Q: The target is the bacterial ribonuclease VapC: MNKFVLDASVVLAFLNREPGFETIAALLEEAAISAVNVAEAATKLADKGANRIQETIRELKLEIMDFDEHLAYRAAALRRATRKTGLSLGDRACLATAQKLGVPAVTADRKWAQLRLDVEIQVVR

The starting nanobody is: QLQLVESGGGLVQAGGSMRLSCAASRNVFALVIGWHRQAPGKQRELVAKILARRTDYADSVKGRFTISRDNTKNTVYLQMNSLKVEDTAVYYCAALDFSDSEYYWGQGTQVTVSS

Modelled complex:
């Protein structure tokens, strides 16, 4: 059973060994991630010229959640509450997935700390 | 780049035990690191791997082999108990480094289990 939904920033912080990555390692053990956020993380790895991108992401053993029609409308409904904070579609996909699963959304982006939503948000920075 | 050096192999009688060590040139906590083996005439196969606190084992070694990590020594261990003749192989330490998405391999250490 997954206890968290991660955004791309958390995955990238772990992969790049950013300060605090050891704490992130524990989260990976019980986490899911939206396929949209996988696409974001994979794109960042590709931009850096990384090889074995799919293998690298698979080794994290995260449960990858499809971004279906239901989640699309949940993400749209989050627009108004998150517009001033500047959250992208990918950010809202993470939040919508966390809402669906009833678990916290976890991010390395400090601006999420100001959000007041139906989903719990944890910032790992 | 990342360097891996195996040690601990050798000859052991069936039913015996042996511990392999893999010393890494840097921190092993955020690597997918573990052991593969290749018996004569067979393809290389995963034996065990560890990432952070998560471990995976091949079915053929579950309950007999244990992978562990000492972060202060940058070393990963494979404790092999209840050894069988079919465990005879060259054992390779291997790691996937997330920072460059590359696999790194040690040179291998021979384990021979005699009946």
């Amino acid at each position: 059973m997954n206890k968290f939904v991660l955004d791309a920033s958390v995955v990238l912080a772990f992969l790049n060994r950013e300060p605090g990555f050891e704490t992130i390692a524990a989260l990976l053990e019980e986490a899911a991630i939206s396929a949209v956020n996988v696409a974001e993380a994979a794109t960042k790895l590709a931009d850096k010229g990384a090889n074995r991108i799919q293998e690298t992401i698979r080794e994290l053993k995260l449960e990858i959640m499809d971004f279906d029609e239901h989640l699309a409308y949940r993400a749209a409904a989050l627009r108004r509450a998150t517009r001033k904070t500047g959250l992208s579609l990918g950010d809202r996909a993470c939040l919508a997935t966390a809402q669906k699963l009833g678990v916290p959304a976890v991010t390395a982006d400090r601006k999420w700390a100001q959000l007041r939503l139906d989903v719990e948000i944890q910032v790992v920075r | 780049q990342l360097q891996l050096v195996e040690s601990g192999g050798g000859l052991v009688q069936a039913g015996g035990s042996m511990r392999l060590s893999c010393a890494a040139s840097r921190n092993v906590f955020a690597l997918v690191i573990g052991w593969h083996r290749q018996a004569p005439g067979k393809q290389r196969e995963l034996v065990a791997k560890i990432l952070a606190r998560r471990t995976d084992y091949a079915d053929s070694v579950k309950g007999r082999f244990t992978i562990s990590r000492d972060n202060t020594k940058n070393t990963v261990y494979l404790q092999m108990n209840s050894l069988k003749v079919e465990d005879t192989a060259v054992y390779y330490c291997a790691a996937l480094d997330f920072s460059d998405s590359e696999y790194y391999w040690g040179q291998g250490t021979q384990v021979t289990v005699s009946s």

All structures and binding outcomes here are computed predictions, not assay measurements.

The first trial makes nanobody mutations F29Y and L96T. F29 rests on target E22 and A25, and L96 on target E59. Is this variant a poorer binder than the start?

A: Yes, it is predicted to be poorer, so the start remains the reference. No reliable pose emerges to show which mutation is responsible.

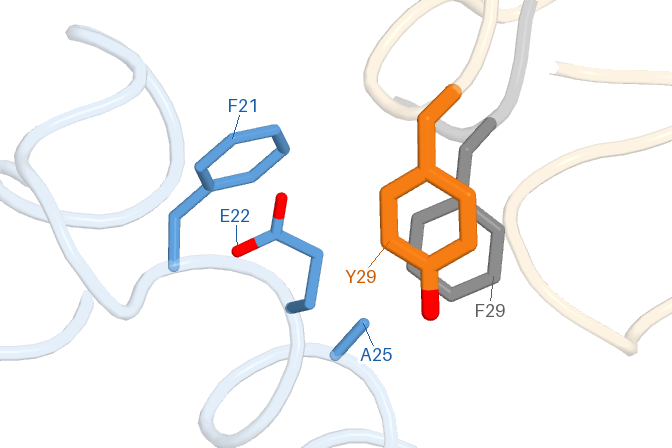
F29Y with target F21, E22 and A25; close-ups show old side chains gray, new ones orange and target residues blue. Only one of the repeated predictions is pictured each time, with dashes for its possible hydrogen bonds; the text counts only contacts that most of the models share.

Q: I'm worried A30K and Y103V might wreck binding. A30 touches target F14 and F21, and Y103 target R52 and E55. Should I be?

A: Yes, binding is predicted to worsen. The pose is uncertain, but charged lysine may fit badly against two aromatic rings.

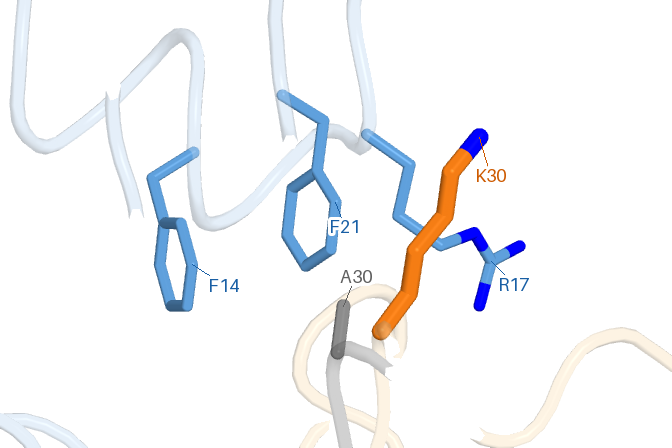
A30K with target F14, R17 and F21.

Q: What is the expected affinity change for A52L, D56E and S101A? A52 grazes target A25 and E29, D56 salt-bridges target K61, and S101 hydrogen-bonds to target T56.

A: A predicted increase, making this the reference. L52 settles against target A25 and A101 against target T56, while E56 has no steady partner. Binder F29 gains a backbone hydrogen bond to target R17, though binder D97 loses its salt bridge there. Added nonpolar contact may outweigh the lost charge pairs.

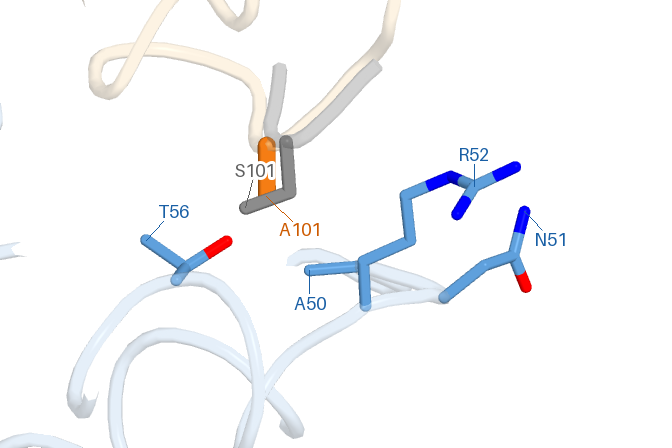
S101A with target A50, N51, R52 and T56.

Q: Do F29W, F98W and S99Q make a poorer binder? F29 contacts target R17, F21, E22 and A25; F98 sits among target F14, L15, T56, E59 and L60; S99's backbone bonds to target L15 and K48.

A: Yes, poorer in the prediction. W98 keeps the same neighbours, but Q99 loses both hydrogen bonds and W29 loses target R17 and F21. Extra bulk may displace the loops.

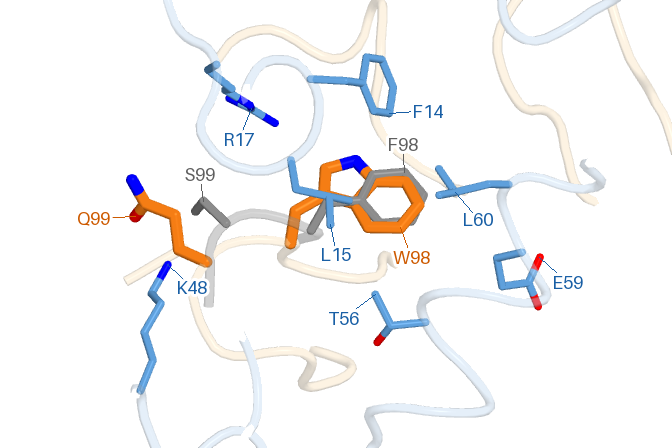
F98W and S99Q with target F14, L15, K48, T56, E59 and L60.

Q: Should I worry about V32T, L51F and A101V? V32 leans on target E59, L51 just brushes it, and A101 meets target T56.

A: Yes, modelled binding weakens. With no dependable pose, the cause stays open.

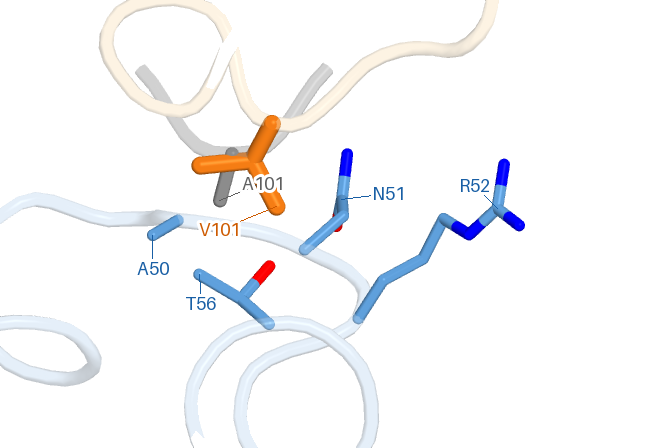
A101V with target A50, N51, R52 and T56.

Q: How should affinity change with K49H, L52N and D100W? K49 salt-bridges target E59, L52 contacts target A25, and D100 skims target A50.

A: A large decrease is predicted. The placement is unclear, but mostly neutral histidine would probably replace lysine's charge pairing poorly.

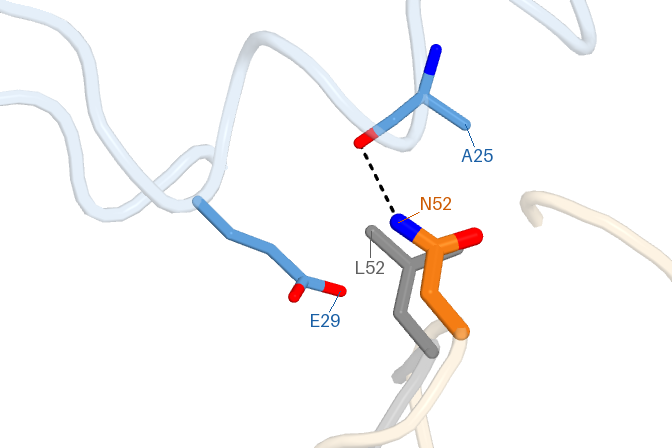
L52N with target A25 and E29.

Q: V32L, L51F and A101M revisit the positions beside target E59 and T56. Is this variant poorer than the reference?

A: No, it is predicted to be about equivalent, and the reference stays. L32 still meets target E59, F51 reaches target F14 and L60, and M101 spans target L45, N51 and T56. Binder E102 loses its hydrogen bond to target N51. Gains and costs may cancel.

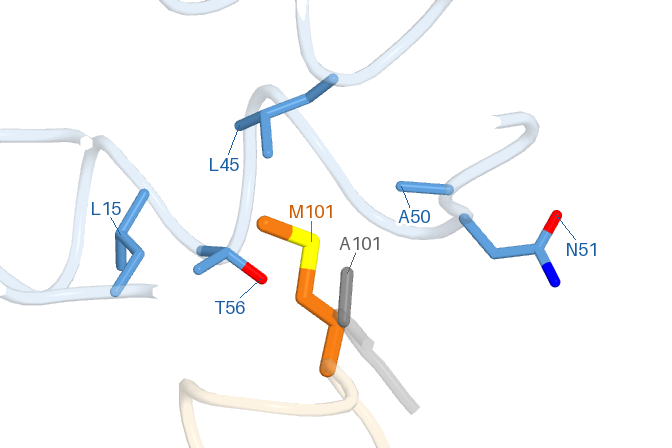
A101M with target L15, L45, A50, N51 and T56.

Q: Could R54S, L96V and D100S wreck binding? R54 bonds to target L60's backbone and lies against target K61, L96 touches target T56 and E59, and D100 grazes target A50.

A: Yes, predicted binding falls sharply, with no trustworthy pose. Shorter side chains at 54 and 96 may leave gaps.

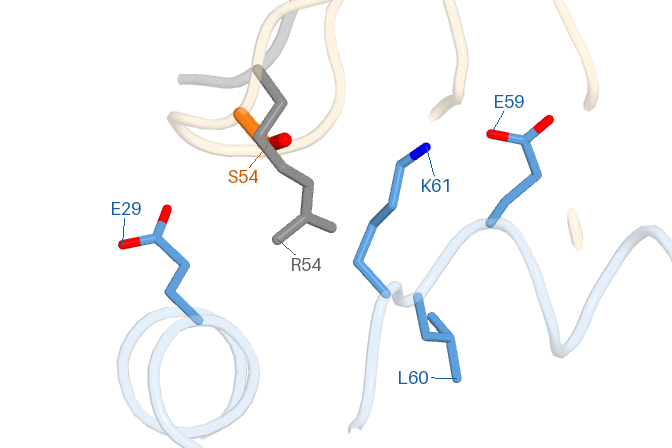
R54S with target E29, E59, L60 and K61.

Q: What affinity change is expected from R54Y and L96N, which replace those same contacts?

A: A large computed decrease, again without a clear pose. Every L96 replacement so far has fared badly, suggesting leucine matters, though none came alone.

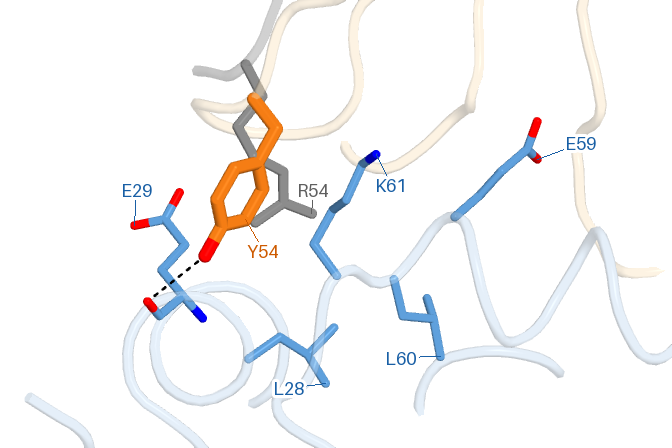
R54Y with target L28, E29, E59, L60 and K61.

Q: Is the L52G, T55I and A101S variant a poorer binder? L52 touches target A25 and A101 target T56, while T55 has no regular partner.

A: Yes, it is modelled as poorer. S101 hydrogen-bonds to target T56 and meets target R52, but G52 only brushes target E29, and binder F29 loses its bond to target R17. Removing leucine's packing is a plausible cost.

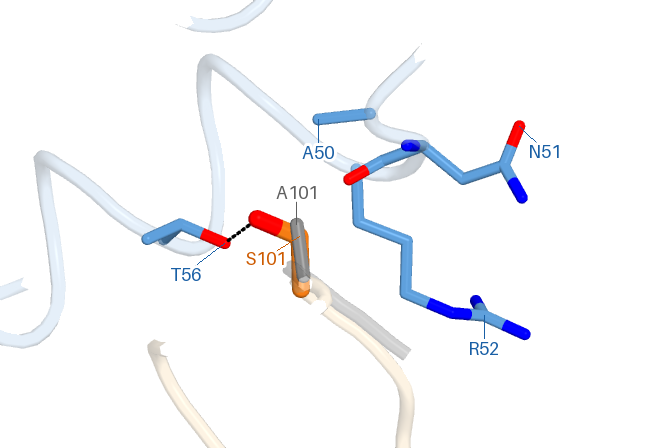
A101S with target A50, N51, R52 and T56.

Q: Should L52N, R53Q and E102M worry me? L52 rests on target A25, R53 salt-bridges target E29, and E102 hydrogen-bonds to target N51.

A: Yes, binding is expected to worsen. All three new residues make only glancing contact, so probably too little replaces the lost interactions.

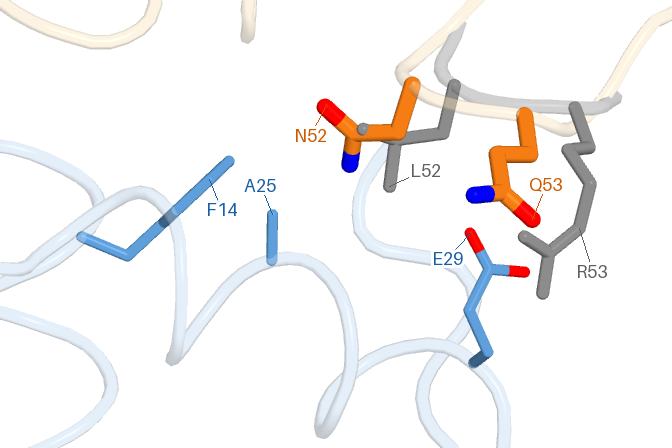
L52N and R53Q with target F14, A25 and E29.

Q: What is the expected affinity change for L51F and T55I? L51 hardly reaches target E59, and T55 has no lasting contact.

A: A predicted increase, and this becomes the reference. F51 lies against target F14 and L60, and binder R53 gains a backbone hydrogen bond to target E29. Since I55 finds no partner, the ring covering hydrophobic surface is the likelier cause.

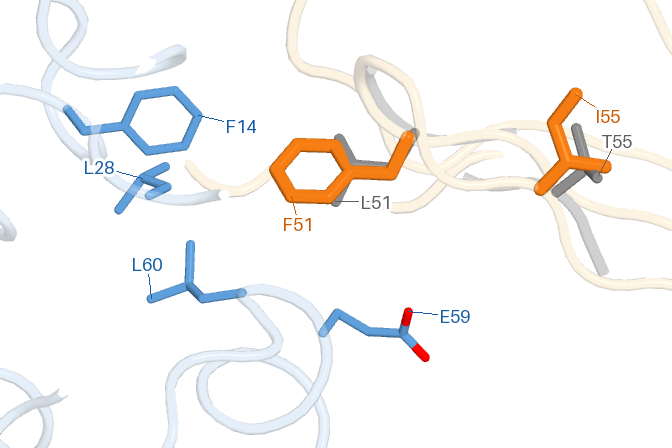
L51F and T55I with target F14, L28, E59 and L60.

Q: Do F29L and F51L give a poorer binder? F29 currently touches target E22 and A25, and F51 target F14 and L60.

A: Yes, predicted binding is weaker. L29 keeps its neighbours and adds target F21, but L51 retreats to target E59. Uncovering the hydrophobic patch probably contributes.

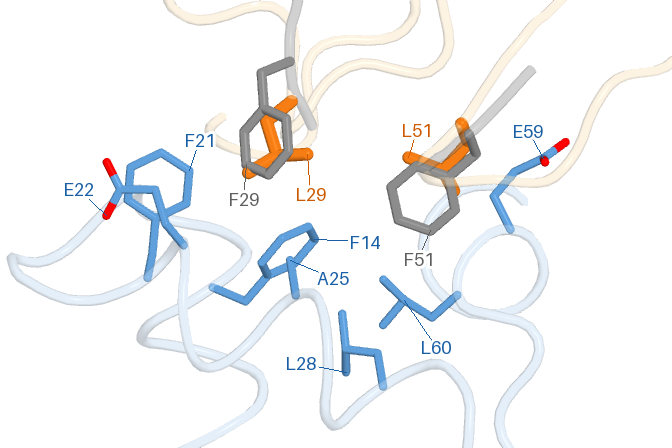
F29L and F51L with target F14, F21, E22, A25, E59 and L60.

Q: I'm uneasy about R53N, R54V and L96N. R53 pairs with target E29, R54 bonds to the target backbone at L28, E29 and L60, and L96 contacts target T56 and E59. Should I be?

A: Yes, modelled binding is far worse. No pose is convincing, though the result fits the suspicion about binder L96.

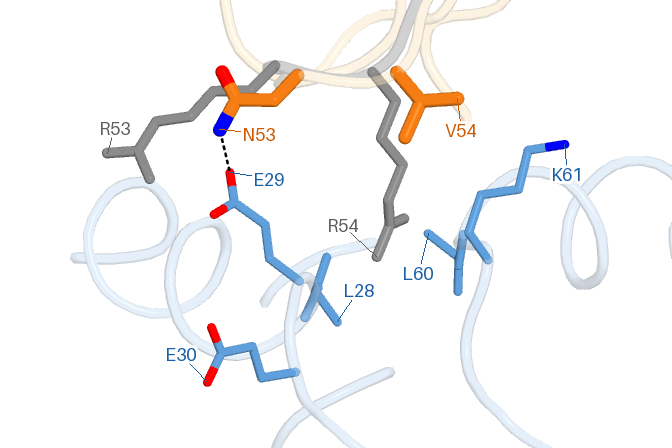
R54V and R53N with target L28, E29, E30, L60 and K61.

Q: How should affinity respond to R54F, E56W and F98Y? R54 makes those backbone bonds, E56 now salt-bridges target K61, and F98 sits by target F14, L15 and L60.

A: With a large predicted decrease. The geometry is unresolved, but tyrosine's hydroxyl may be unwelcome among those nonpolar residues, and the other mutations could also contribute.

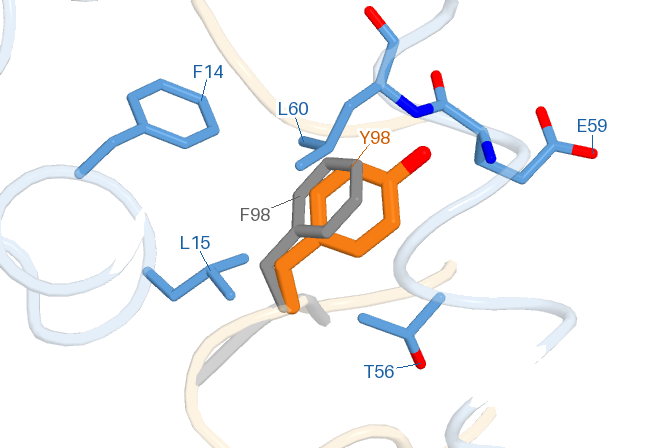
F98Y with target F14, L15, T56, E59 and L60.

Q: Is the V32L and A101M variant poorer? V32 touches target E59, and A101 target T56.

A: Yes, poorer by prediction. L32 keeps target E59 and M101 adds target L45, N51, R52 and I53. However, binder L96 loses target T56 and E59, and binder S99 its bond to target K48. The larger pair may crowd its neighbours, which could explain why L51F brought no gain alongside it earlier.

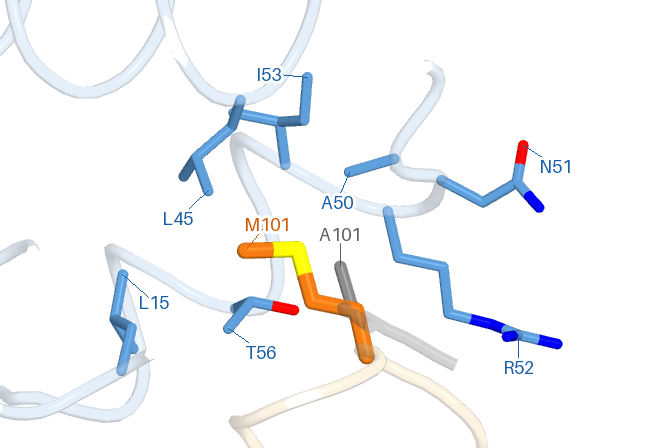
A101M with target L45, N51, R52, I53 and T56.

Q: Might F51R and R53N ruin binding? F51 covers target F14 and L60, and R53 salt-bridges target E29.

A: No, predicted binding seems about unchanged, so the reference stands. R51 salt-bridges target E59 and bonds to its backbone, N53 hydrogen-bonds to target E29, and binder L52 shifts onto target F14. These contacts may compensate for the ring.

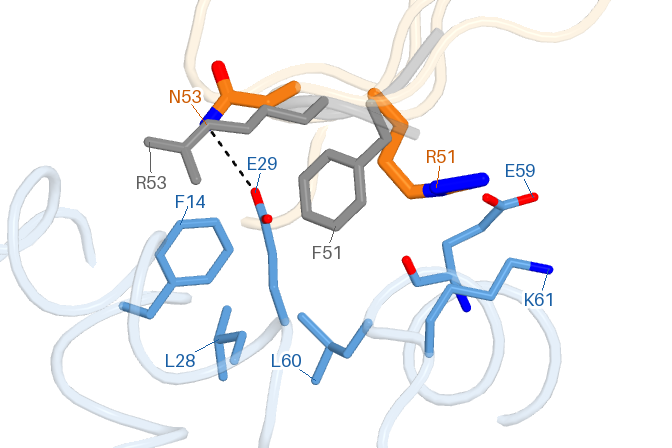
F51R and R53N with target F14, E29, E59, L60 and K61.

Q: What affinity change is expected for N27Y, F51T and R53L? N27 grazes target R17, F51 meets target F14 and L60, and R53 holds target E29.

A: None to speak of is predicted, and the reference stays. Y27 meets target F21, T51 hydrogen-bonds to target E59, and L53 only skims target E29. Binder L52 again covers target F14, perhaps cushioning the loss.

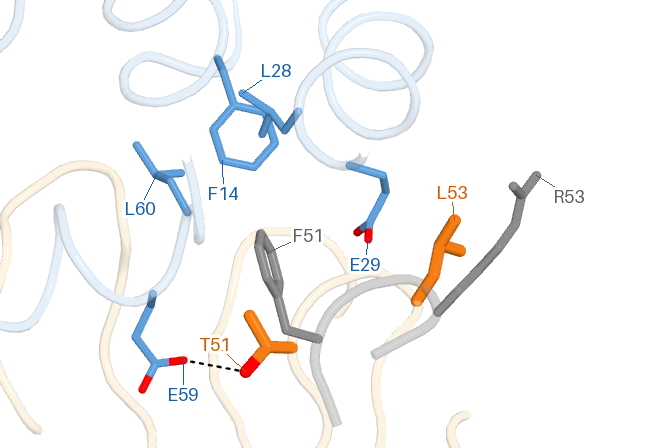
F51T and R53L with target F14, L28, E29, E59 and L60.

Q: Do R54H and D97L make a poorer binder? R54 bonds to the target backbone at L28, E29 and L60 and touches target K61; D97 just brushes target R17.

A: No, it is predicted to bind better and becomes the reference. H54 keeps only target K61, L97 has no steady contact, and binder L52 gains target L28. Repulsion between binder R26 and target R17 may also ease. The contacts don't fully explain the gain, but arginine's hydrogen bonds appear dispensable.

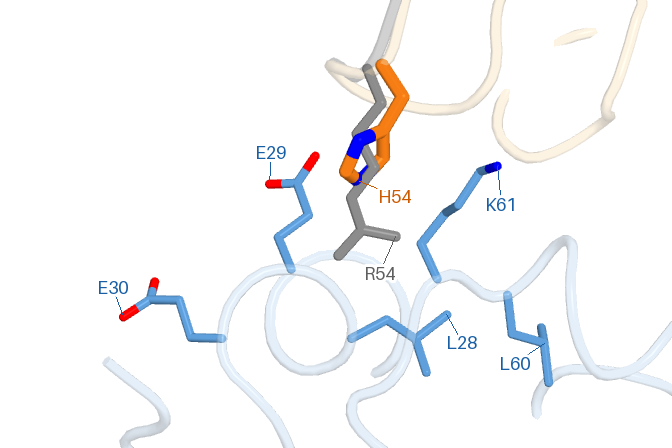
R54H with target L28, E29, E30, L60 and K61.

Q: Which design comes out best overall?

A: That one, predicted to bind far better than the start. It carries L51F, A52L, R54H, T55I, D56E, D97L and S101A: QLQLVESGGGLVQAGGSMRLSCAASRNVFALVIGWHRQAPGKQRELVAKIFLRHIEYADSVKGRFTISRDNTKNTVYLQMNSLKVEDTAVYYCAALLFSDAEYYWGQGTQVTVSS

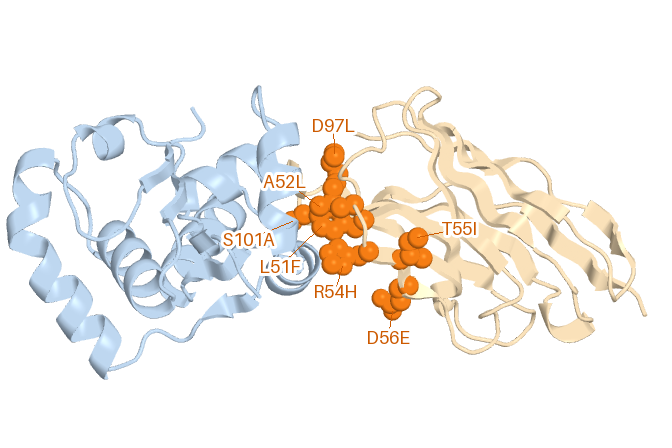
The final complex, with target pale blue, binder pale orange and side chains that differ from the start as orange spheres.

Q: What does this target want from a binder?

A: The predictions favor hydrophobic cover for target F14, L15 and L60, supplied by binder F98 and F51, although polar residues at 51 that engage target E59 can break even. They also favor binder L52 against target A25 and L28, F29 against target E22 and A25, and L96 and a small A101 beside target T56. Around these, the best design pairs binder K49 with target E59, E102 with target R52 and Y103 with target E55, and keeps backbone hydrogen bonds from binder R53 and S99. Histidine serves at binder position 54.

Because mutations came in groups, individual roles are inferences. Still, the predictions argue against replacing binder F29, L96 or F98, putting lysine at 30, making 52 tiny or polar, or enlarging 32 and 101 together, even when that adds contacts.